The target is an ANTAR domain-containing protein from Phyllobacteriaceae.

Target sequence: MITQAIPNFSNKTALIIHKTDGNVDALLSQLRRFNIESVCQWPPRAKDFAPVDIVFFDVDNGFDGMFPWSQAPIPLIAIIGSETPGRLAWAISQNPSAYLTTPIGSKGVFQALVTAFHNHTDRADLQREVADLRERLRCRPLVVHTILRIMSILAIDEDAAFRLIRDESMRRRVSVEACCQELEAQADSFLSTIPELSRSIARK

Starting nanobody: QVQLQESGGGLVQAGGSLRLSCAASGNTFGIFFMGWYRQAPGKEREFVAGILEGEPNYADSVKGRFTISRDNAKNTVYLQMNSLKPEDTAVYYCAARQDGRFDRYWGQGTQVTVSS

Modelled complex:
Amino acid sequence: MITQAIPNFSNKTALIIHKTDGNVDALLSQLRRFNIESVCQWPPRAKDFAPVDIVFFDVDNGFDGMFPWSQAPIPLIAIIGSETPGRLAWAISQNPSAYLTTPIGSKGVFQALVTAFHNHTDRADLQREVADLRERLRCRPLVVHTILRIMSILAIDEDAAFRLIRDESMRRRVSVEACCQELEAQADSFLSTIPELSRSIARK
Amino acid sequence: QVQLQESGGGLVQAGGSLRLSCAASGNTFGIFFMGWYRQAPGKEREFVAGILEGEPNYADSVKGRFTISRDNAKNTVYLQMNSLKPEDTAVYYCAARQDGRFDRYWGQGTQVTVSS
Repeated sequence: MITQAIPNFSNKTALIIHKTDGNVDALLSQLRRFNIESVCQWPPRAKDFAPVDIVFFDVDNGFDGMFPWSQAPIPLIAIIGSETPGRLAWAISQNPSAYLTTPIGSKGVFQALVTAFHNHTDRADLQREVADLRERLRCRPLVVHTILRIMSILAIDEDAAFRLIRDESMRRRVSVEACCQELEAQADSFLSTIPELSRSIARK
Repeated sequence: QVQLQESGGGLVQAGGSLRLSCAASGNTFGIFFMGWYRQAPGKEREFVAGILEGEPNYADSVKGRFTISRDNAKNTVYLQMNSLKPEDTAVYYCAARQDGRFDRYWGQGTQVTVSS
């Protein structure tokens, strides 16, 4: 069973991109209960985003370019009053991590926070995994080159050469691909960074 | 996960300059913010300067005197501090934020002391 942690939001900072009204007042009251420092700002300015951990934004009056990024690196929570197709389509295009429907009351805000953090974290973790896999594919020719060099130096087969690289990558706590990049970048010190290779050469 | 190593602090006379650097190492994919905070004795830690998605931002107290820059290839951020004042005396902490992580990473801090 996988246990999901509910994050501690205490001492986090929220930016509320919305004109002050009764819904914002209710949101501020709920965020204060969770010990989340909040600033309400309309319209947004790029500098307002630097110190914040969470963004709530007005869908009804939202506009293209209101964020300083193309893909938010922190959770976005969309505040929806009108559920017209156009406003919903625009909201979805901003890729929010959660939604919060007006009127805002004592329920829903904490659930929106937990949902936004969870969804944002899952999305970011998947993107990181995809980026890592793509980098490993890009580095395949380098890995082959390094294997061939070790095979030549030690007169051993492909499987043995790969095991040496894998063992070294585990010692360095890096991927096999990163290990090969380091070894090839330091060609004149290459032999001294793999213990089996160094020991083999020393015996000869 | 992400380790931050500051360097460049020290003692300098008022009006002088220092350049701080902070290198990020470890699992650095997705770092979208790197910057500097400072904490003077008896005061709360305060924001100094940071780069959010390539855009530099400065606290009002240092605008025009400090310049922040980042070398993305090295995951290193630099803070050029000019026209230093005794009020700038503090421990300067490097901070980083990573996509998908809620808490900031902090360095151990480097002391900057500005004598009159």

However plausible they look, the structures and binding effects described here are computed, not measured.

The first design makes the changes F32L and D99W in the starting nanobody, our initial template. Predicted affinity decreases. In the template, F32 in CDR1 rests against target P73 and I74, while D99 in CDR3 hydrogen-bonds to target H120. The variant cannot be placed reliably, so neither change can be singled out.

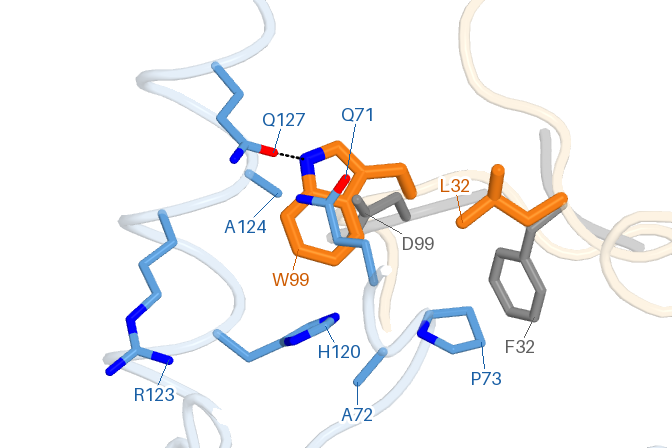
D99W and F32L near target P73 and H120, with old side chains in gray, new ones in orange and target residues in blue. These views use one predicted model apiece and draw its polar contacts as dashes; only those that persist from model to model count as bonds in the text.

Pairing F32Y with R97N is also disfavored by the calculation. R97 in CDR3 normally hydrogen-bonds to the backbone of target V52 and forms a salt bridge with target D53. No dependable pose emerges, but a short, neutral asparagine would be a poor substitute in those roles.

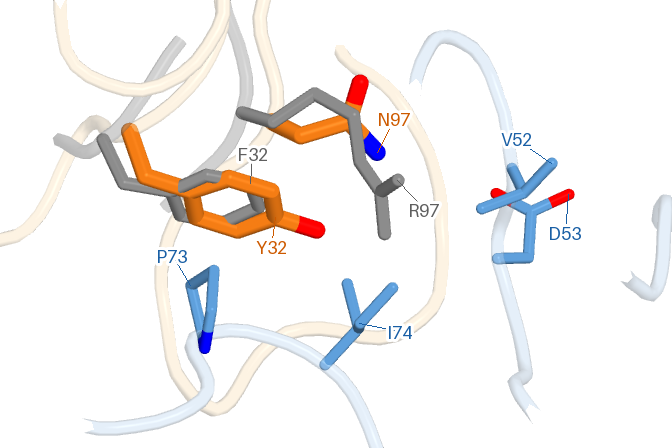
F32Y and R97N beside target V52, D53, P73 and I74.

With L52F and D99Y, predicted affinity increases sharply. In CDR2, L52 touches target F49, whereas phenylalanine also reaches A50, W69 and P73, a nonpolar patch suited to a ring. Y99 keeps the contact with target P73 and its backbone hydrogen bond to target R128, while lying along H120, A124 and Q127 and hydrogen-bonding to Q71. Broader packing probably explains the gain, though the two contributions cannot be separated. This design becomes the template.

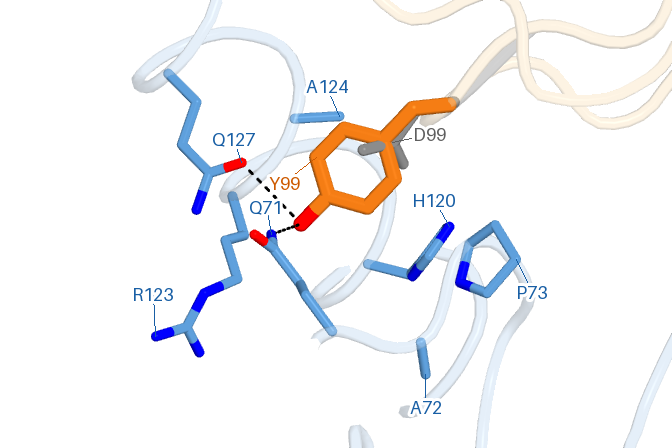
D99Y among target Q71, P73, H120, A124 and Q127.

The next design combines F29D, N57W and Y99Q, and is strongly disfavored by the calculation. In the template, F29 in CDR1 lies against target Q127, R128 and A131, and N57 in CDR2 only grazes target K47 and A50. Removing the rings at 29 and 99 may cost packing along the target helix, but there is no reliable pose to check.

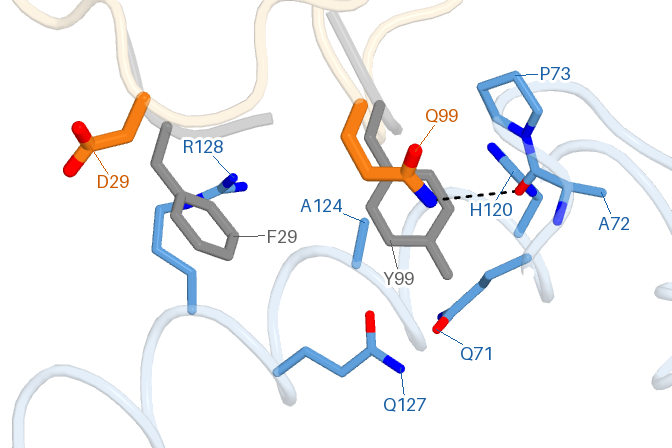
Y99Q and F29D near target P73, H120, Q127 and R128.

Y99F, R101K and D103E, all in CDR3, bring a large decrease in predicted affinity. F99 packs as tyrosine does but has no hydroxyl for target Q71. K101 loses the arginine's salt bridge with target D125, while E103 preserves the one with target K12. The lost polar contacts are the likeliest cause, conservative as the changes look.

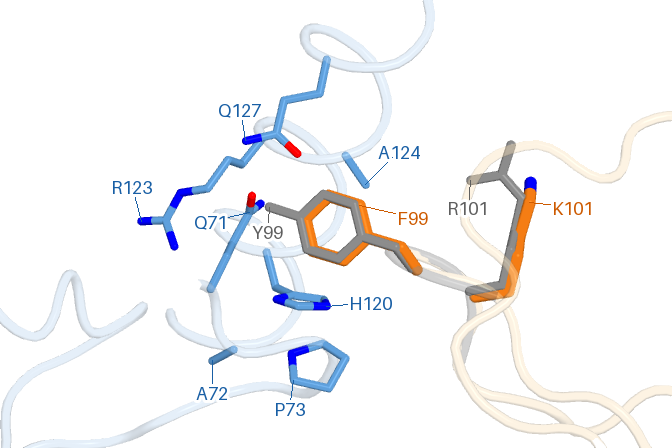
Y99F and R101K beside target Q71, H120 and A124.

When R97Q accompanies F102P, predicted affinity drops steeply. The template's R97 bonds to the backbone of target A50 and V52 and pairs with D53, while F102 in CDR3 nestles against target F9, K12, I54 and F117. The variant's placement is uncertain, but glutamine removes the charge, and proline removes the aromatic ring and may distort the loop.

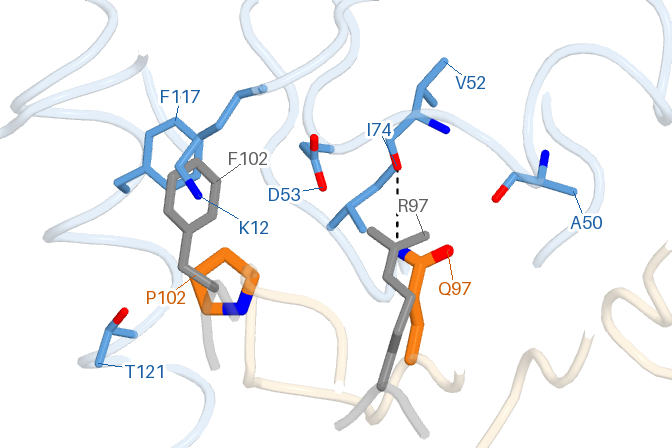
F102P and R97Q with target K12, A50, V52, D53 and F117.

F52L, N57W and F102M together are heavily disfavored by the calculation. L52 gives up target W69 and P73, and M102 trades target I54 for P7. W57 does settle against target A46, K47 and A50, but apparently cannot make up for the packing lost elsewhere. Binder R97 also loses its hydrogen bond to target A50.

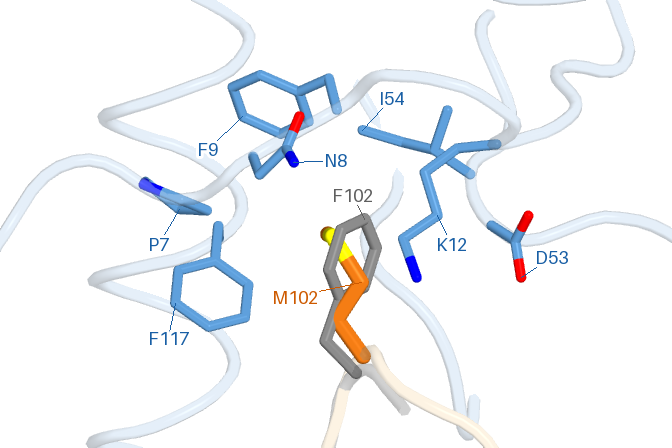
F102M among target P7, F9, K12, I54 and F117.

For F32L, F52G and R101N, predicted affinity decreases greatly. The template's F32 and F52 jointly cover the target surface around W69, P73 and I74, and R101 pairs with target D125. Smaller, uncharged replacements would plausibly weaken all of this, although no trustworthy pose shows how.

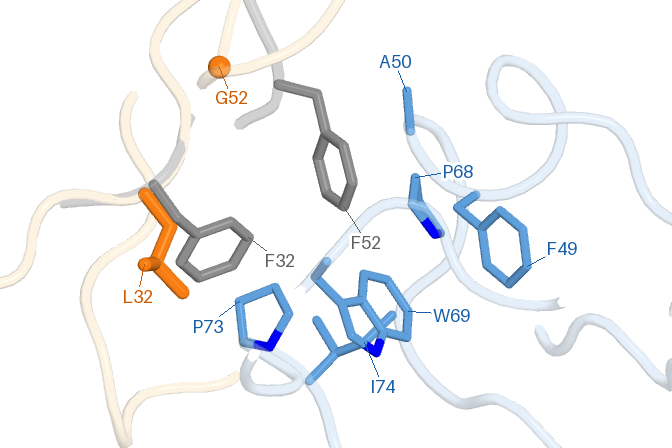
F52G and F32L, overlaid on the template's pose, near target F49, W69, P73 and I74.

Combining F32L with F52Y likewise lowers predicted affinity sharply. Position 52 stays aromatic but would bring a hydroxyl toward target F49 and W69, while position 32 loses its ring beside target P73. With the pose unresolved, either could be responsible. Every design containing F32L has done poorly, though always with other changes present.

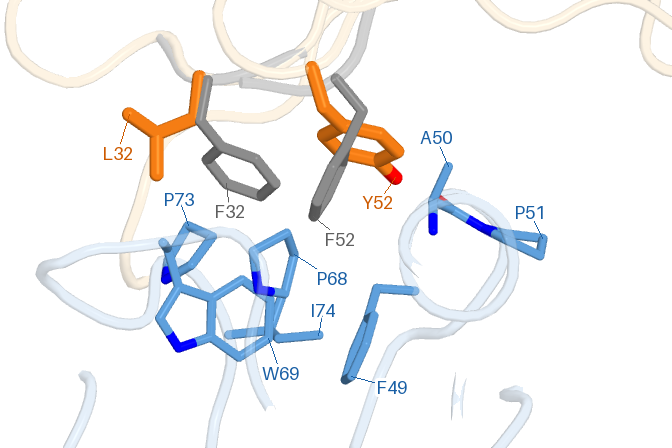
F52Y and F32L, overlaid on the template's pose, beside target F49, W69 and P73.

F32W with N57D is favored by the calculation. The larger ring at 32 contacts target W69 and P73 instead of P73 and I74. Where N57 hardly engages, D57 forms a salt bridge with target R45 and hydrogen-bonds to the backbone of A46 and K47, good partners for a carboxylate. The pose shifts: binder F52 leaves target F49, W69 and P73 and gains A46, while binder F33 and framework F47 meet target A50 and K47, respectively. Either change may drive the gain, and both enter the template.

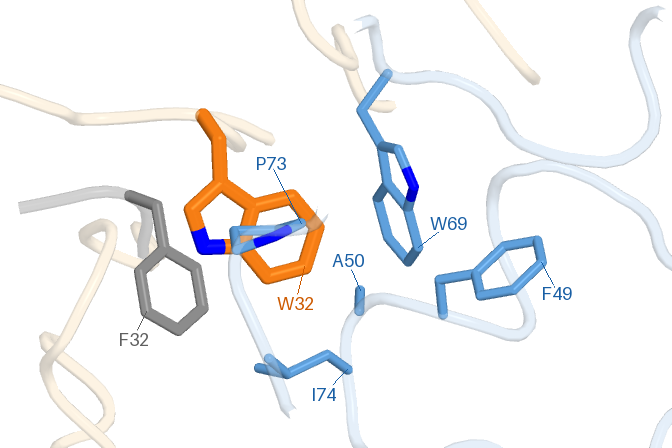
F32W with target F49, W69, P73 and I74.

Reverting two positions with W32F and Y99D produces a large decrease in predicted affinity. F32 exchanges target W69 for I74. D99 keeps target P73 and hydrogen-bonds to H120, but loses the tyrosine's contacts with Q71, A72, A124, Q127 and R128. Shrinking both residues at once may leave too little surface buried.

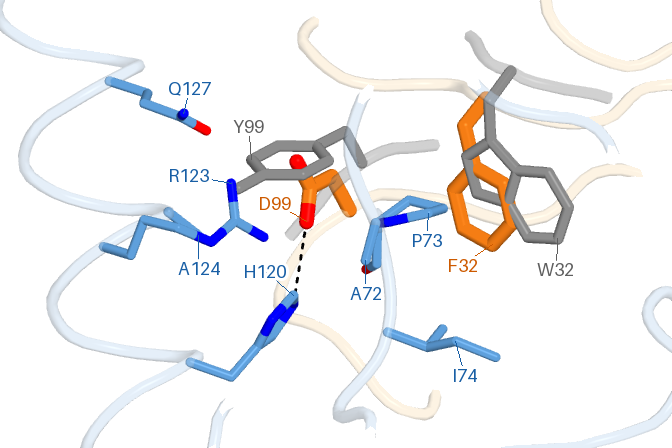
Y99D and W32F near target P73, I74, H120 and Q127.

The design with Y99F, G100V and R104E in CDR3 is strongly disfavored by the calculation. F99 retains only target P73 and A124, losing the tyrosine's hydrogen bonds. V100, replacing a weakly engaged glycine, reaches target R128. E104 loses the arginine's hydrogen bond to the backbone of target P51 and its salt bridge with target D53, which probably repels a glutamate. Farther away, binder D60 loses its salt bridge with target R45.

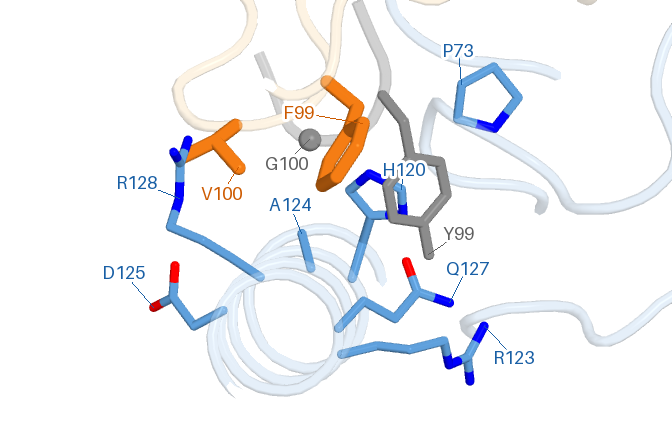
Y99F and G100V beside target P73, A124, Q127 and R128.

N27D and R101E leave predicted affinity essentially unchanged. Both original residues only brush target R128. D27 in CDR1 now forms a salt bridge with it, while E101 finds no stable partner. Binder R104 loses its bonds to target P51 and D53, perhaps offsetting the new contacts. The template stays.

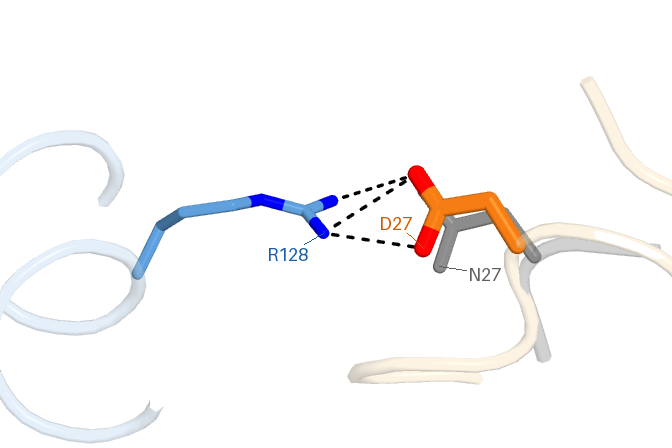
N27D beside target R128.

With F29S and R101W, the calculation again shows no clear preference. S29 gives up the phenylalanine's contact with target A131, while W101 finds target F117. The effects may cancel, or both may be small, and neither change is kept.

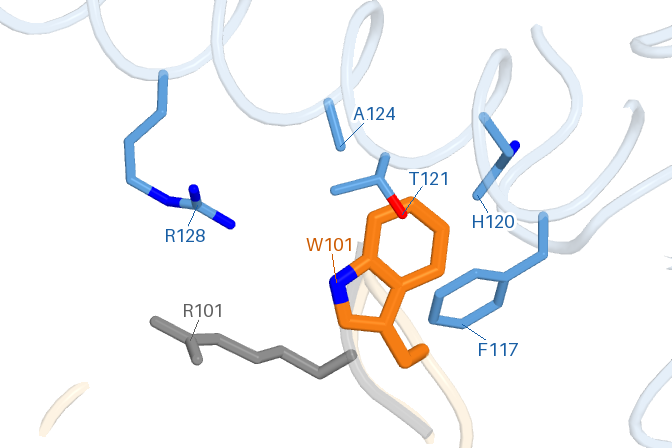
R101W near target F117, H120 and R128.

Making F29Y, E55T and Y99D together increases predicted affinity. Y29 adds target R128 to the contact with A131, and T55 in CDR2 meets target P68, where glutamate has no steady partner. D99 sacrifices much of the tyrosine's packing, but hydrogen-bonds to target H120, forms a salt bridge with R123 and keeps its backbone bond to R128. Binder W32 also spreads onto target F49 and I74. Y99D alongside W32F shows neither the R123 nor the R128 interaction, so the value of aspartate seems to depend on the rest of the interface. All three changes are kept, though none can take the credit alone.

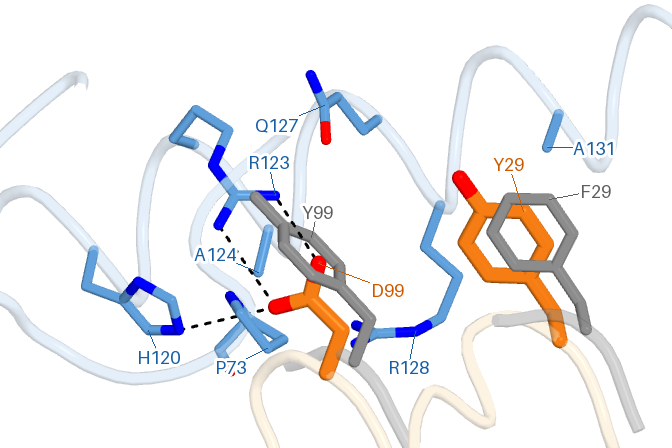
Y99D and F29Y among target H120, R123, R128 and A131.

This last design is the best overall, with predicted affinity far above the start. It carries F29Y, F32W, L52F, E55T and N57D, and position 99 is back to aspartate.

Final nanobody: QVQLQESGGGLVQAGGSLRLSCAASGNTYGIWFMGWYRQAPGKEREFVAGIFEGTPDYADSVKGRFTISRDNAKNTVYLQMNSLKPEDTAVYYCAARQDGRFDRYWGQGTQVTVSS

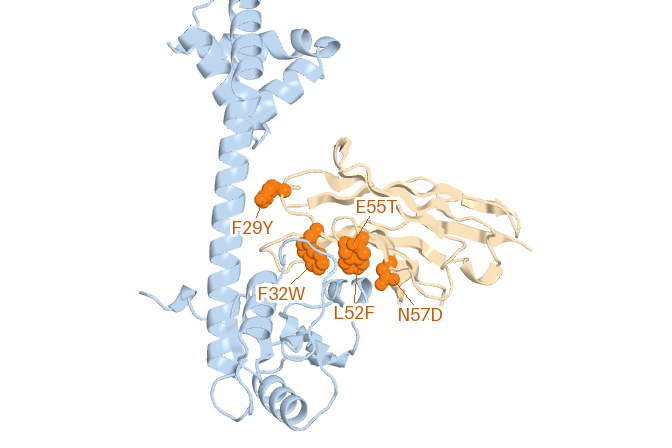
The final complex, with the target in pale blue, the binder in pale orange and side chains that differ from the start as orange spheres.

Against this target, the predictions favor aromatic packing flanked by matched charges, with the caveat that no change is tested alone. The preferred binder has tryptophan at 32 over target F49, W69, P73 and I74, and phenylalanine at 52 against target A46, K47, A50 and P68. Aspartate at 57 suits target R45 and the adjoining backbone. In CDR3, arginines at 97 and 104 engage the target's A50 to D53 stretch, and phenylalanine at 102 covers target F117. Position 99 does best with a side chain that can hydrogen-bond: tyrosine, or aspartate in the company of Y29, W32 and T55. Binder positions 27, 29 and 101 appear more tolerant once W32 and D57 are in place. The calculation disfavors designs that shrink the side chain at 32 or 52, put phenylalanine at 99, remove the aromatic ring at 102, or give up the positive charge at 97 or 104.